# Tuning a nanobody against a DUF1905 protein

The target is a DUF1905 domain-containing protein from Burkholderiaceae, and the sequence used here may be just one domain of it. Its binding site combines a helical face, a stretch of strand and neighbouring loops, including the end of the chain.

Target sequence: MKRIYTYKGFEIAVELEPVWEASGNITLLPPRGFIAVVHIRTAGATRLMIAPIRLTADNQQPFATEAAALMAGFSAGQRVVDDTLVQ

Starting nanobody (VHH, 121 residues): QVQLQESGGGLVQAGGSLRLSCAASGRTFSIRRMGWYRQAPGKERELVATIFRSGITNYADSVRGRFTIARDNAKNTVYLQMNSLNPEDTAVYYCNAKSFNRASRTFYDYWGQGTQVTVSS

Folding the sequences together gives this model.
């Protein structure tokens, strides 16, 4: 899953990476959680401004749900953009 | 315009811990992200961990759960706590700072000299 947002002249793309259990038949089990992969670039540019950010929940654990990962990814992207633009 | 001074490297046995430090000086207000990369013999330099001025962190999968990056805003210093070290963590560790150029809307990279971390079995 991937969602793209425009914020203050930047594009923030949040792509979810499922994390699977280490053992067993993965096709019979839901993912253990999700990592939010955040890509930030100047709007209209093809090159990323920085390397992708791989976000996790507390204690470096995957997010429990897709919704939580997307929300955290967009929030983090906004904070990075705001901090980059501060005087 | 930004100088980075690293410390804390050395020799440690497998299962042990080390704490790396990197102090930034010069035009530090422009720094938006600091972090650590490492390069083992015969391999390409790889990202280990980064931390944005906002506190957002990013880790390589190989160190997630074992390493922790933190910053001291008052000292413009970033720390890498490395726990549960194994011989595969042996590398030169480089401090990196990304400075934002507002006119070009691009980042400049500054690098430290590197500090050797050696993990014996």
């Amino acid at each position: 899953m991937k969602r793209i947002y425009t914020y203050k002249g930047f594009e923030i793309a949040v792509e979810l990476e499922p994390v699977w259990e280490a053992s067993g038949n993965i096709t019979l089990l839901p993912p253990r959680g999700f990592i939010a992969v955040v890509h930030i670039r100047t709007a209209g540019a093809t090159r990323l401004m920085i390397a992708p950010i791989r976000l996790t929940a507390d204690n470096q654990q995957p997010f429990a749900t897709e919704a939580a990962a997307l929300m955290a990814g967009f929030s983090a992207g906004q904070r990075v953009v705001d901090d980059t633009l501060v005087q | 315009q930004v100088q980075l001074q690293e410390s804390g490297g050395g020799l440690v046995q497998a299962g042990g811990s080390l704490r790396l430090s990197c102090a930034a000086s010069g035009r530090t207000f422009s720094i938006r992200r600091m972090g650590w990369y490492r390069q083992a013999p015969g391999k390409e330099r790889e990202l280990v961990a980064t931390i944005f001025r906002s506190g957002i962190t990013n880790y390589a999968d190989s160190v997630r759960g074992r390493f922790t990056i933190a910053r001291d805003n008052a000292k413009n210093t970033v720390y890498l706590q490395m726990n549960s070290l194994n011989p595969e963590d042996t590398a030169v560790y480089y401090c990196n700072a990304k400075s934002f150029n507002r006119a070009s809307r691009t980042f400049y990279d500054y690098w430290g000299q590197g500090t050797q971390v050696t993990v014996s079995s």

Every structure and binding outcome described here was computed, and none was measured. Numbering runs sequentially along each chain and follows no antibody scheme.

In the starting model, the nanobody's CDR2 lay across the target's Ile50, Ile53 and the helix carrying Val80. Arg32 in CDR1 hydrogen-bonded to the backbone of target Asp83, Thr84 and Val86, while CDR3 and part of the framework added further contacts. Each mutant was compared with its parent, the best design up to that point.

## R105T

The binder bearing R105T was predicted to perform like the parent. Arg105 in CDR3 had packed against target Phe10, whereas the shorter threonine only grazed target Thr42. Binder Asn58 also gained a hydrogen bond to the backbone of target Pro52. With no net benefit, the parent stayed.

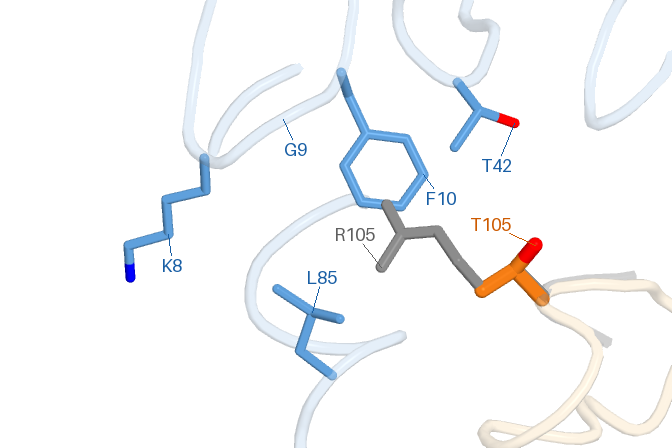
R105T beside target Phe10, Thr42 and Leu85, with the old side chain in gray, the new one in orange and target residues in blue. In every panel, a dashed line is a polar contact in that particular model; a bond that most other predictions lack is treated as absent in the text.

## F52L

With F52L engineered in, the nanobody was predicted to be a looser partner. Phe52 in CDR2 had rested on a hydrophobic patch formed by target Ile50, Ile53 and Val80. The leucine mutant could not be docked with confidence, so its contacts are unknown, but a smaller, nonaromatic side chain may have covered too little of the patch.

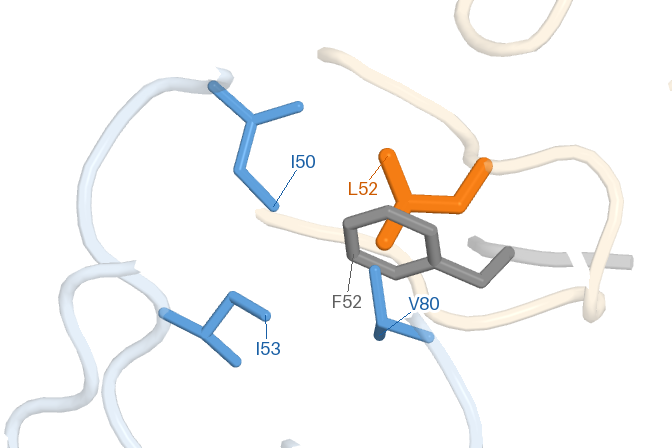
F52L with target Ile50, Ile53 and Val80.

## R105Q

R105Q left the modelled grip about as it was. Neutral glutamine merely brushed target Phe10 and Thr42, and binder Arg32 lost its packing against target Thr84. The arginine's charge seemed dispensable, but removing it brought no gain, and the parent was retained.

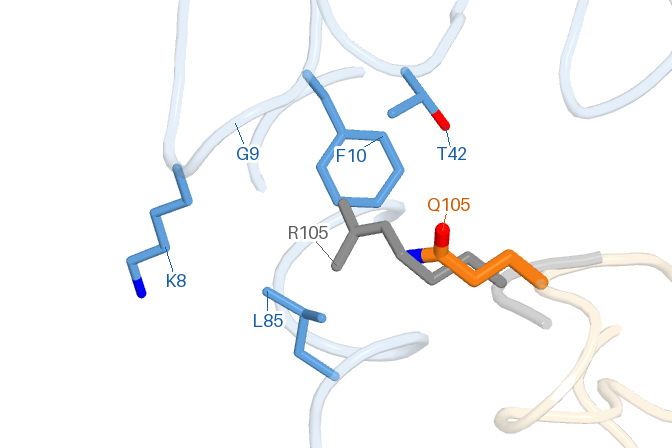
R105Q near target Phe10, Thr42 and Leu85.

## F52W

The binder bearing F52W far outperformed the parent in the predictions. Tryptophan kept the contacts with target Ile50 and Val80 but gave up Ile53. Around it, binder Ile56 gained packing on target Val80 and binder Phe107 on target Thr84, although binder Arg53 lost its salt bridge to target Asp83.

Together with the leucine result, this suggested that the patch suits a broad aromatic ring, which may also help its neighbours settle. F52W was carried forward.

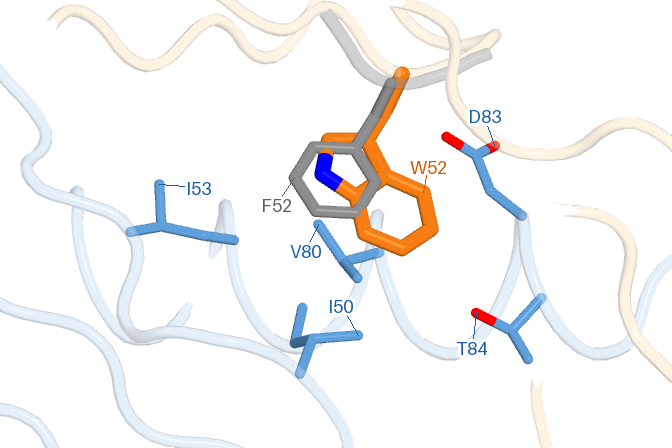
F52W among target Ile50, Ile53, Val80, Asp83 and Thr84.

## K98L

K98L made the nanobody a far looser partner, according to the models. Lys98 in CDR3 had only skimmed target Ile50, yet the mutant yielded no reliable binding pose. So faint a contact does not explain the loss. The lysine might instead help shape its own loop.

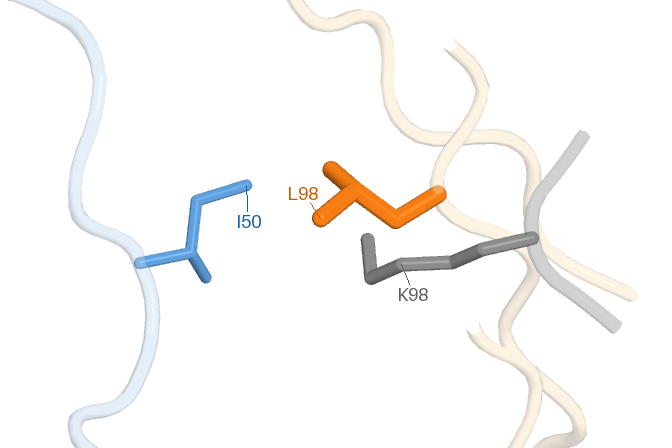
K98L next to target Ile50.

## N58K

N58K loosened the predicted grip sharply. Asn58 in CDR2 had packed on target Ile53 and hydrogen-bonded to the backbone of target Arg54. With lysine, no dependable complex emerged. Its longer side chain probably could not reproduce that short-range bond, and it would bring a positive charge near the target's arginine.

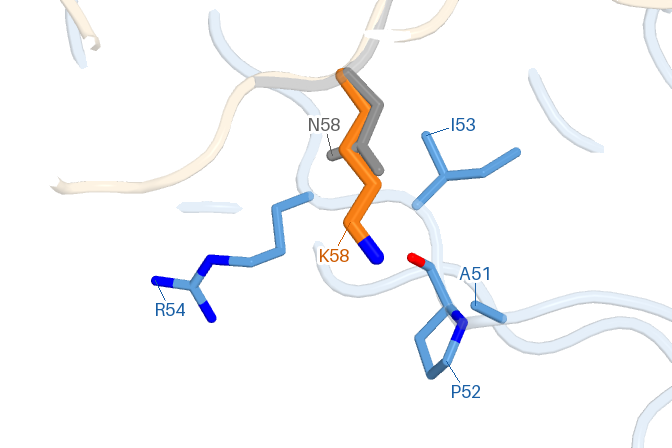
N58K laid onto the parent's pose, with target Ala51, Pro52, Ile53 and Arg54.

## I56V

The binder bearing I56V was predicted to outperform the parent. Ile56 in CDR2 had packed on target Ala76, Arg79 and Val80. Valine, one carbon smaller, kept these contacts and added target Ile53. Nearby, binder Trp52 gained packing on target Asp83, and binder Ser54 on target Arg79.

Trimming the side chain likely let the loop sit more snugly against the helix. The F52W/I56V design became the parent.

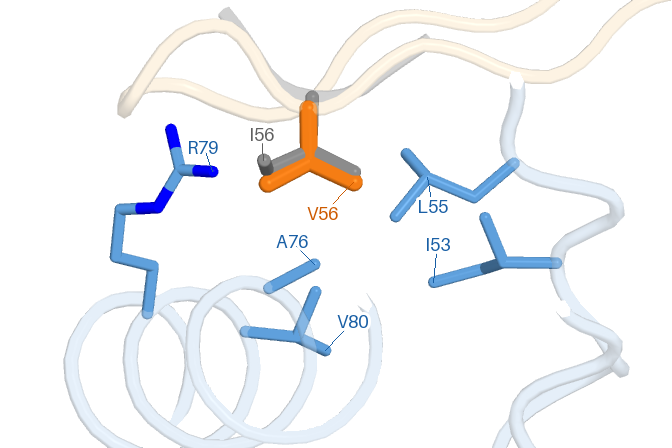
I56V among target Ile53, Leu55, Ala76, Arg79 and Val80.

## R105M

With R105M, the nanobody was expected to be an essentially unchanged partner. In this parent, Arg105 made only glancing contact with target Thr42 and Leu48, and methionine was similarly tentative with Phe10 and Thr42. A hydrophobic side chain apparently found nothing to exploit, and the substitution was set aside.

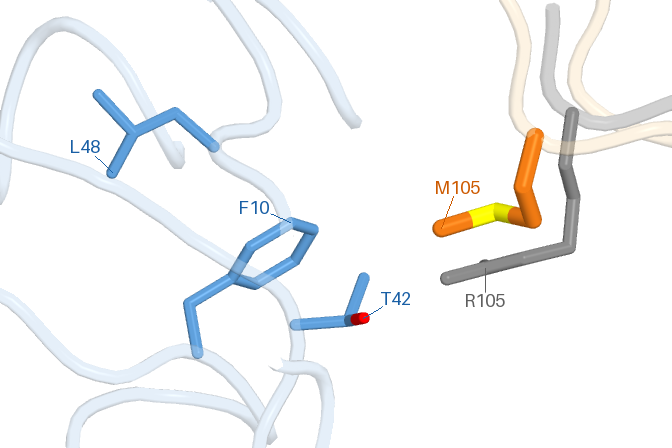
R105M near target Phe10, Thr42 and Leu48.

## A103P

A103P weakened the computed grip. Neither alanine nor proline at this CDR3 position touched the target consistently, but contacts shifted elsewhere. Binder Arg32 lost its packing on target Val86, and binder Trp52 traded target Asp83 for Ile53. Binder Arg53 bonded to Asp83 through its side chain in place of its backbone. Proline restricts backbone geometry, so it may have reshaped CDR3 and disturbed the adjacent loops.

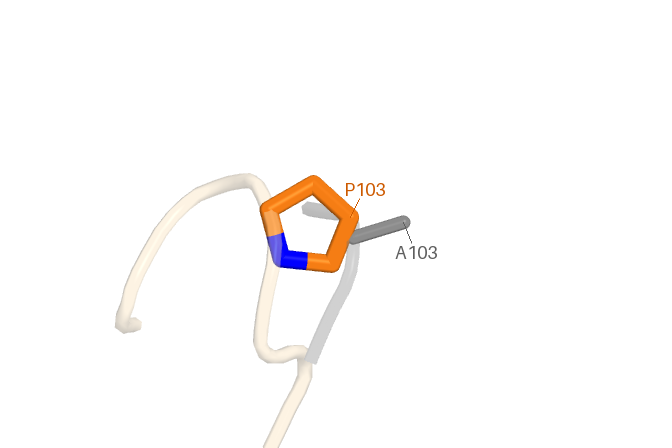
A103P, with no target residue close enough to draw.

## S104E

The binder bearing S104E matched the parent in the predictions. Neither serine nor glutamate at this CDR3 position held a lasting contact with the target, so the added charge presumably faced solvent. The parent stayed.

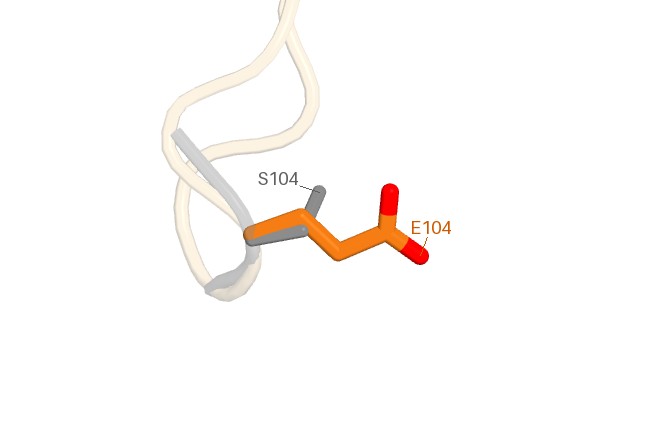
S104E, with no target residue within drawing range.

## T57V

Introducing T57V gave a looser predicted partner. Like threonine, valine at this CDR2 position only brushed target Ile53, Arg54 and Leu55. However, binder Trp52 lost its packing on target Asp83, and binder Arg53 lost its backbone hydrogen bond to the same residue. The two side chains are alike in shape, so the missing hydroxyl may have helped support the loop.

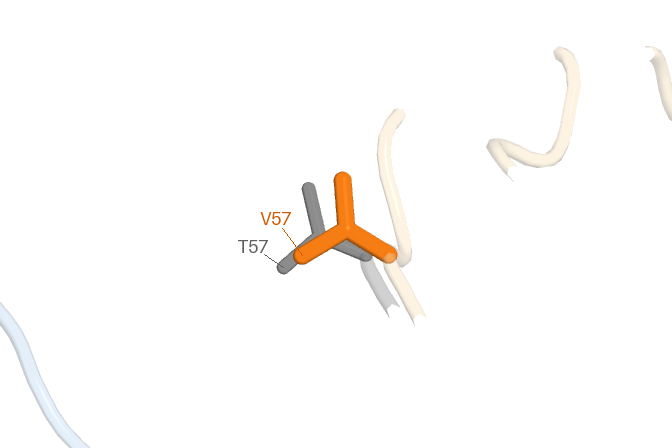
T57V, with no target residue near enough to show.

## R102K

R102K kept the modelled grip roughly as it was. Arg102 in CDR3 had hydrogen-bonded to the backbone of target Leu85 and packed on target Gln87. Lysine preserved the first bond and hydrogen-bonded to Gln87 as well. Either long, positive side chain seemed to serve, and arginine was retained.

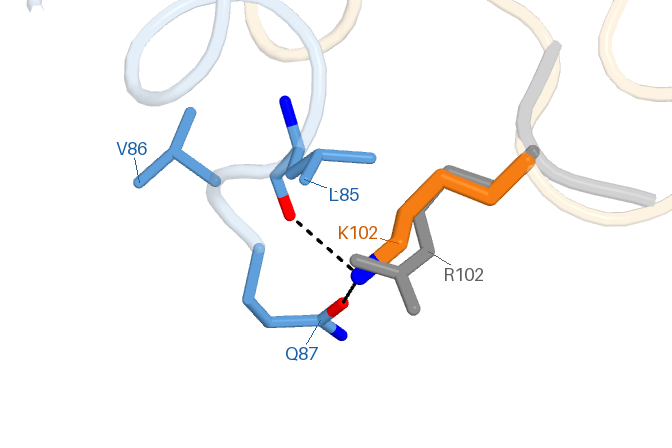
R102K beside target Leu85, Val86 and Gln87.

## F100L

The binder bearing F100L underperformed the parent in the models. Phe100 in CDR3 had spanned target Leu48 and Thr84, while leucine reached only Thr84. Binder Arg32 also lost its hydrogen bond to Thr84 and its packing on Thr84 and Val86. New packing elsewhere, including Arg32 on target Asp83, did not compensate. The ring probably both bridged strand and helix and helped position Arg32.

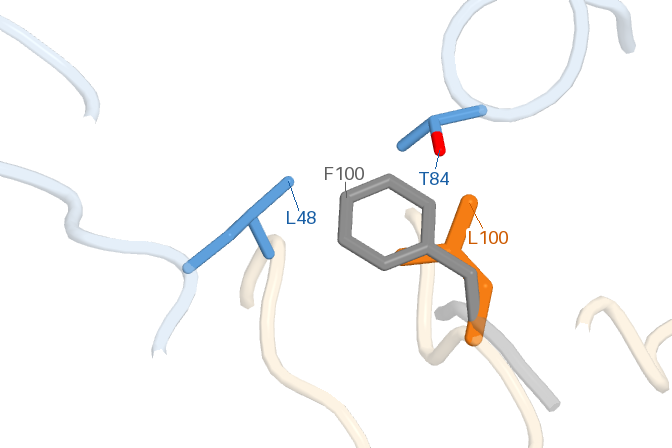
F100L with target Leu48 and Thr84.

## T57N

With T57N, the nanobody was predicted to be much the same partner as before. Asparagine skimmed target Ile53, Arg54 and Leu55 as threonine had, and binder Asn58 gained packing on Arg54. Since valine had fared worse here, polarity seemed to matter more than shape. Threonine stayed.

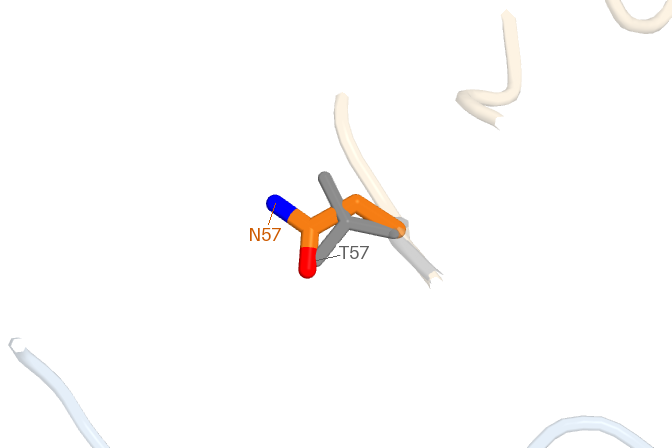
T57N, with no target residue close enough to appear.

## S54R

S54R made little difference to the computed grip. Ser54 in CDR2 had packed on target Arg79 and hydrogen-bonded to target Asp83 through both backbone and side chain. Arginine gave these up to pack and form a salt bridge with target Asp82, while binder Arg53 gained packing on Asp83. The exchange appeared to be even, and the parent was kept.

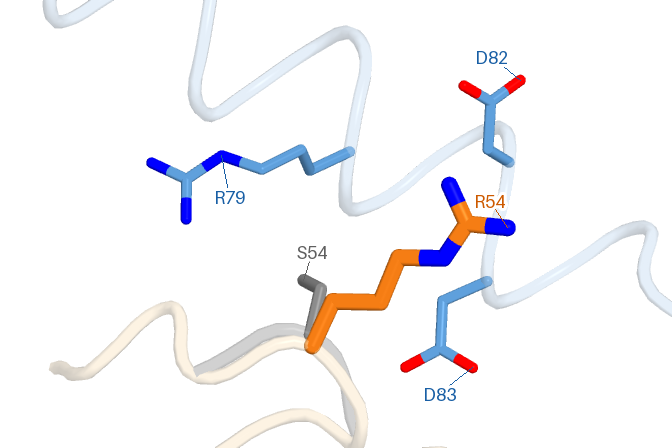
S54R with target Arg79, Asp82 and Asp83.

## V56F

The binder bearing V56F was predicted to fall far short of the parent. Phenylalanine kept valine's contacts with target Ile53, Ala76, Arg79 and Val80, and even added Leu55. Elsewhere, binder Arg32 lost its packing on target Val86, binder Trp52 moved from target Asp83 to Ile53, and binder Arg53 swapped its backbone bond to Asp83 for a salt bridge.

The ring probably propped the loop out of its best position. Predicted binding improved from phenylalanine to isoleucine to valine, as would be expected in a tight space.

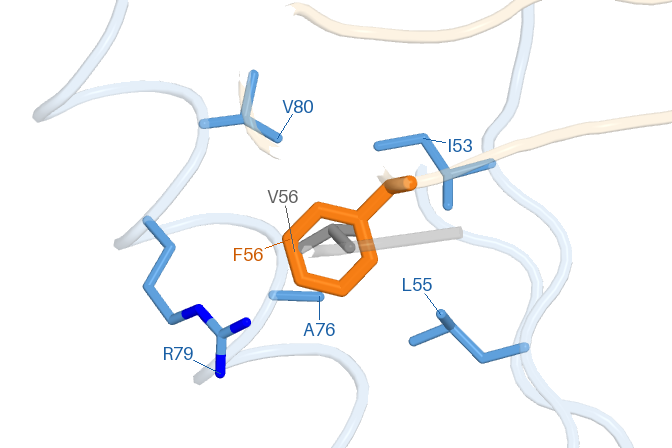
V56F among target Ile53, Leu55, Ala76, Arg79 and Val80.

## The resulting design

The best design overall was F52W/I56V. It was predicted to bind far better than the starting nanobody, with a confidently modelled interface.

Final sequence: QVQLQESGGGLVQAGGSLRLSCAASGRTFSIRRMGWYRQAPGKERELVATIWRSGVTNYADSVRGRFTIARDNAKNTVYLQMNSLNPEDTAVYYCNAKSFNRASRTFYDYWGQGTQVTVSS

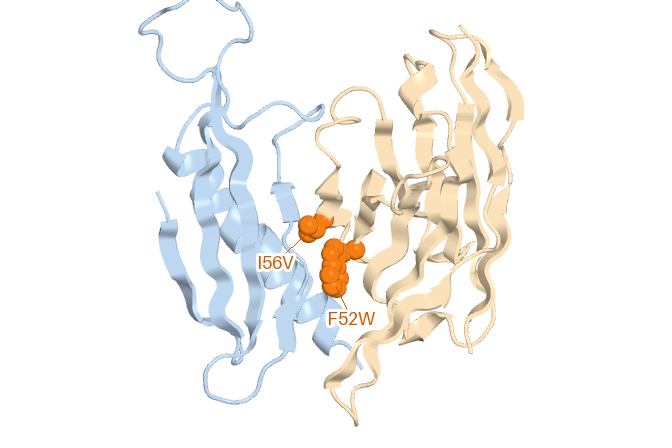
The final complex, with the target in pale blue, the binder in pale orange and the substituted side chains as orange spheres.

## What this target wants

The predictions favored a large aromatic at binder position 52, ideally tryptophan, over target Ile50 and Val80. Beside it, they favored a small hydrophobic valine at 56, between target Ile53 and the helix. In CDR3, phenylalanine at 100 spanned target Leu48 and Thr84, with the untested Phe107 packing alongside.

Polar contacts surrounded this core. The models favored Asn58 against the backbone of target Arg54, and arginine or lysine at 102 near the target's C-terminus. They also favored keeping Lys98 and a polar residue at 57, though neither made much contact. Binder Arg32's hydrogen bonds and the salt bridge from framework Asp61 to target Arg54 persisted in the final design, but neither position was varied.

Positions 54, 104 and 105 tolerated the substitutions tried without gaining from them. The predictions argued against leucine at 52, 98 or 100, a bulky ring at 56, valine at 57, lysine at 58 and proline at 103.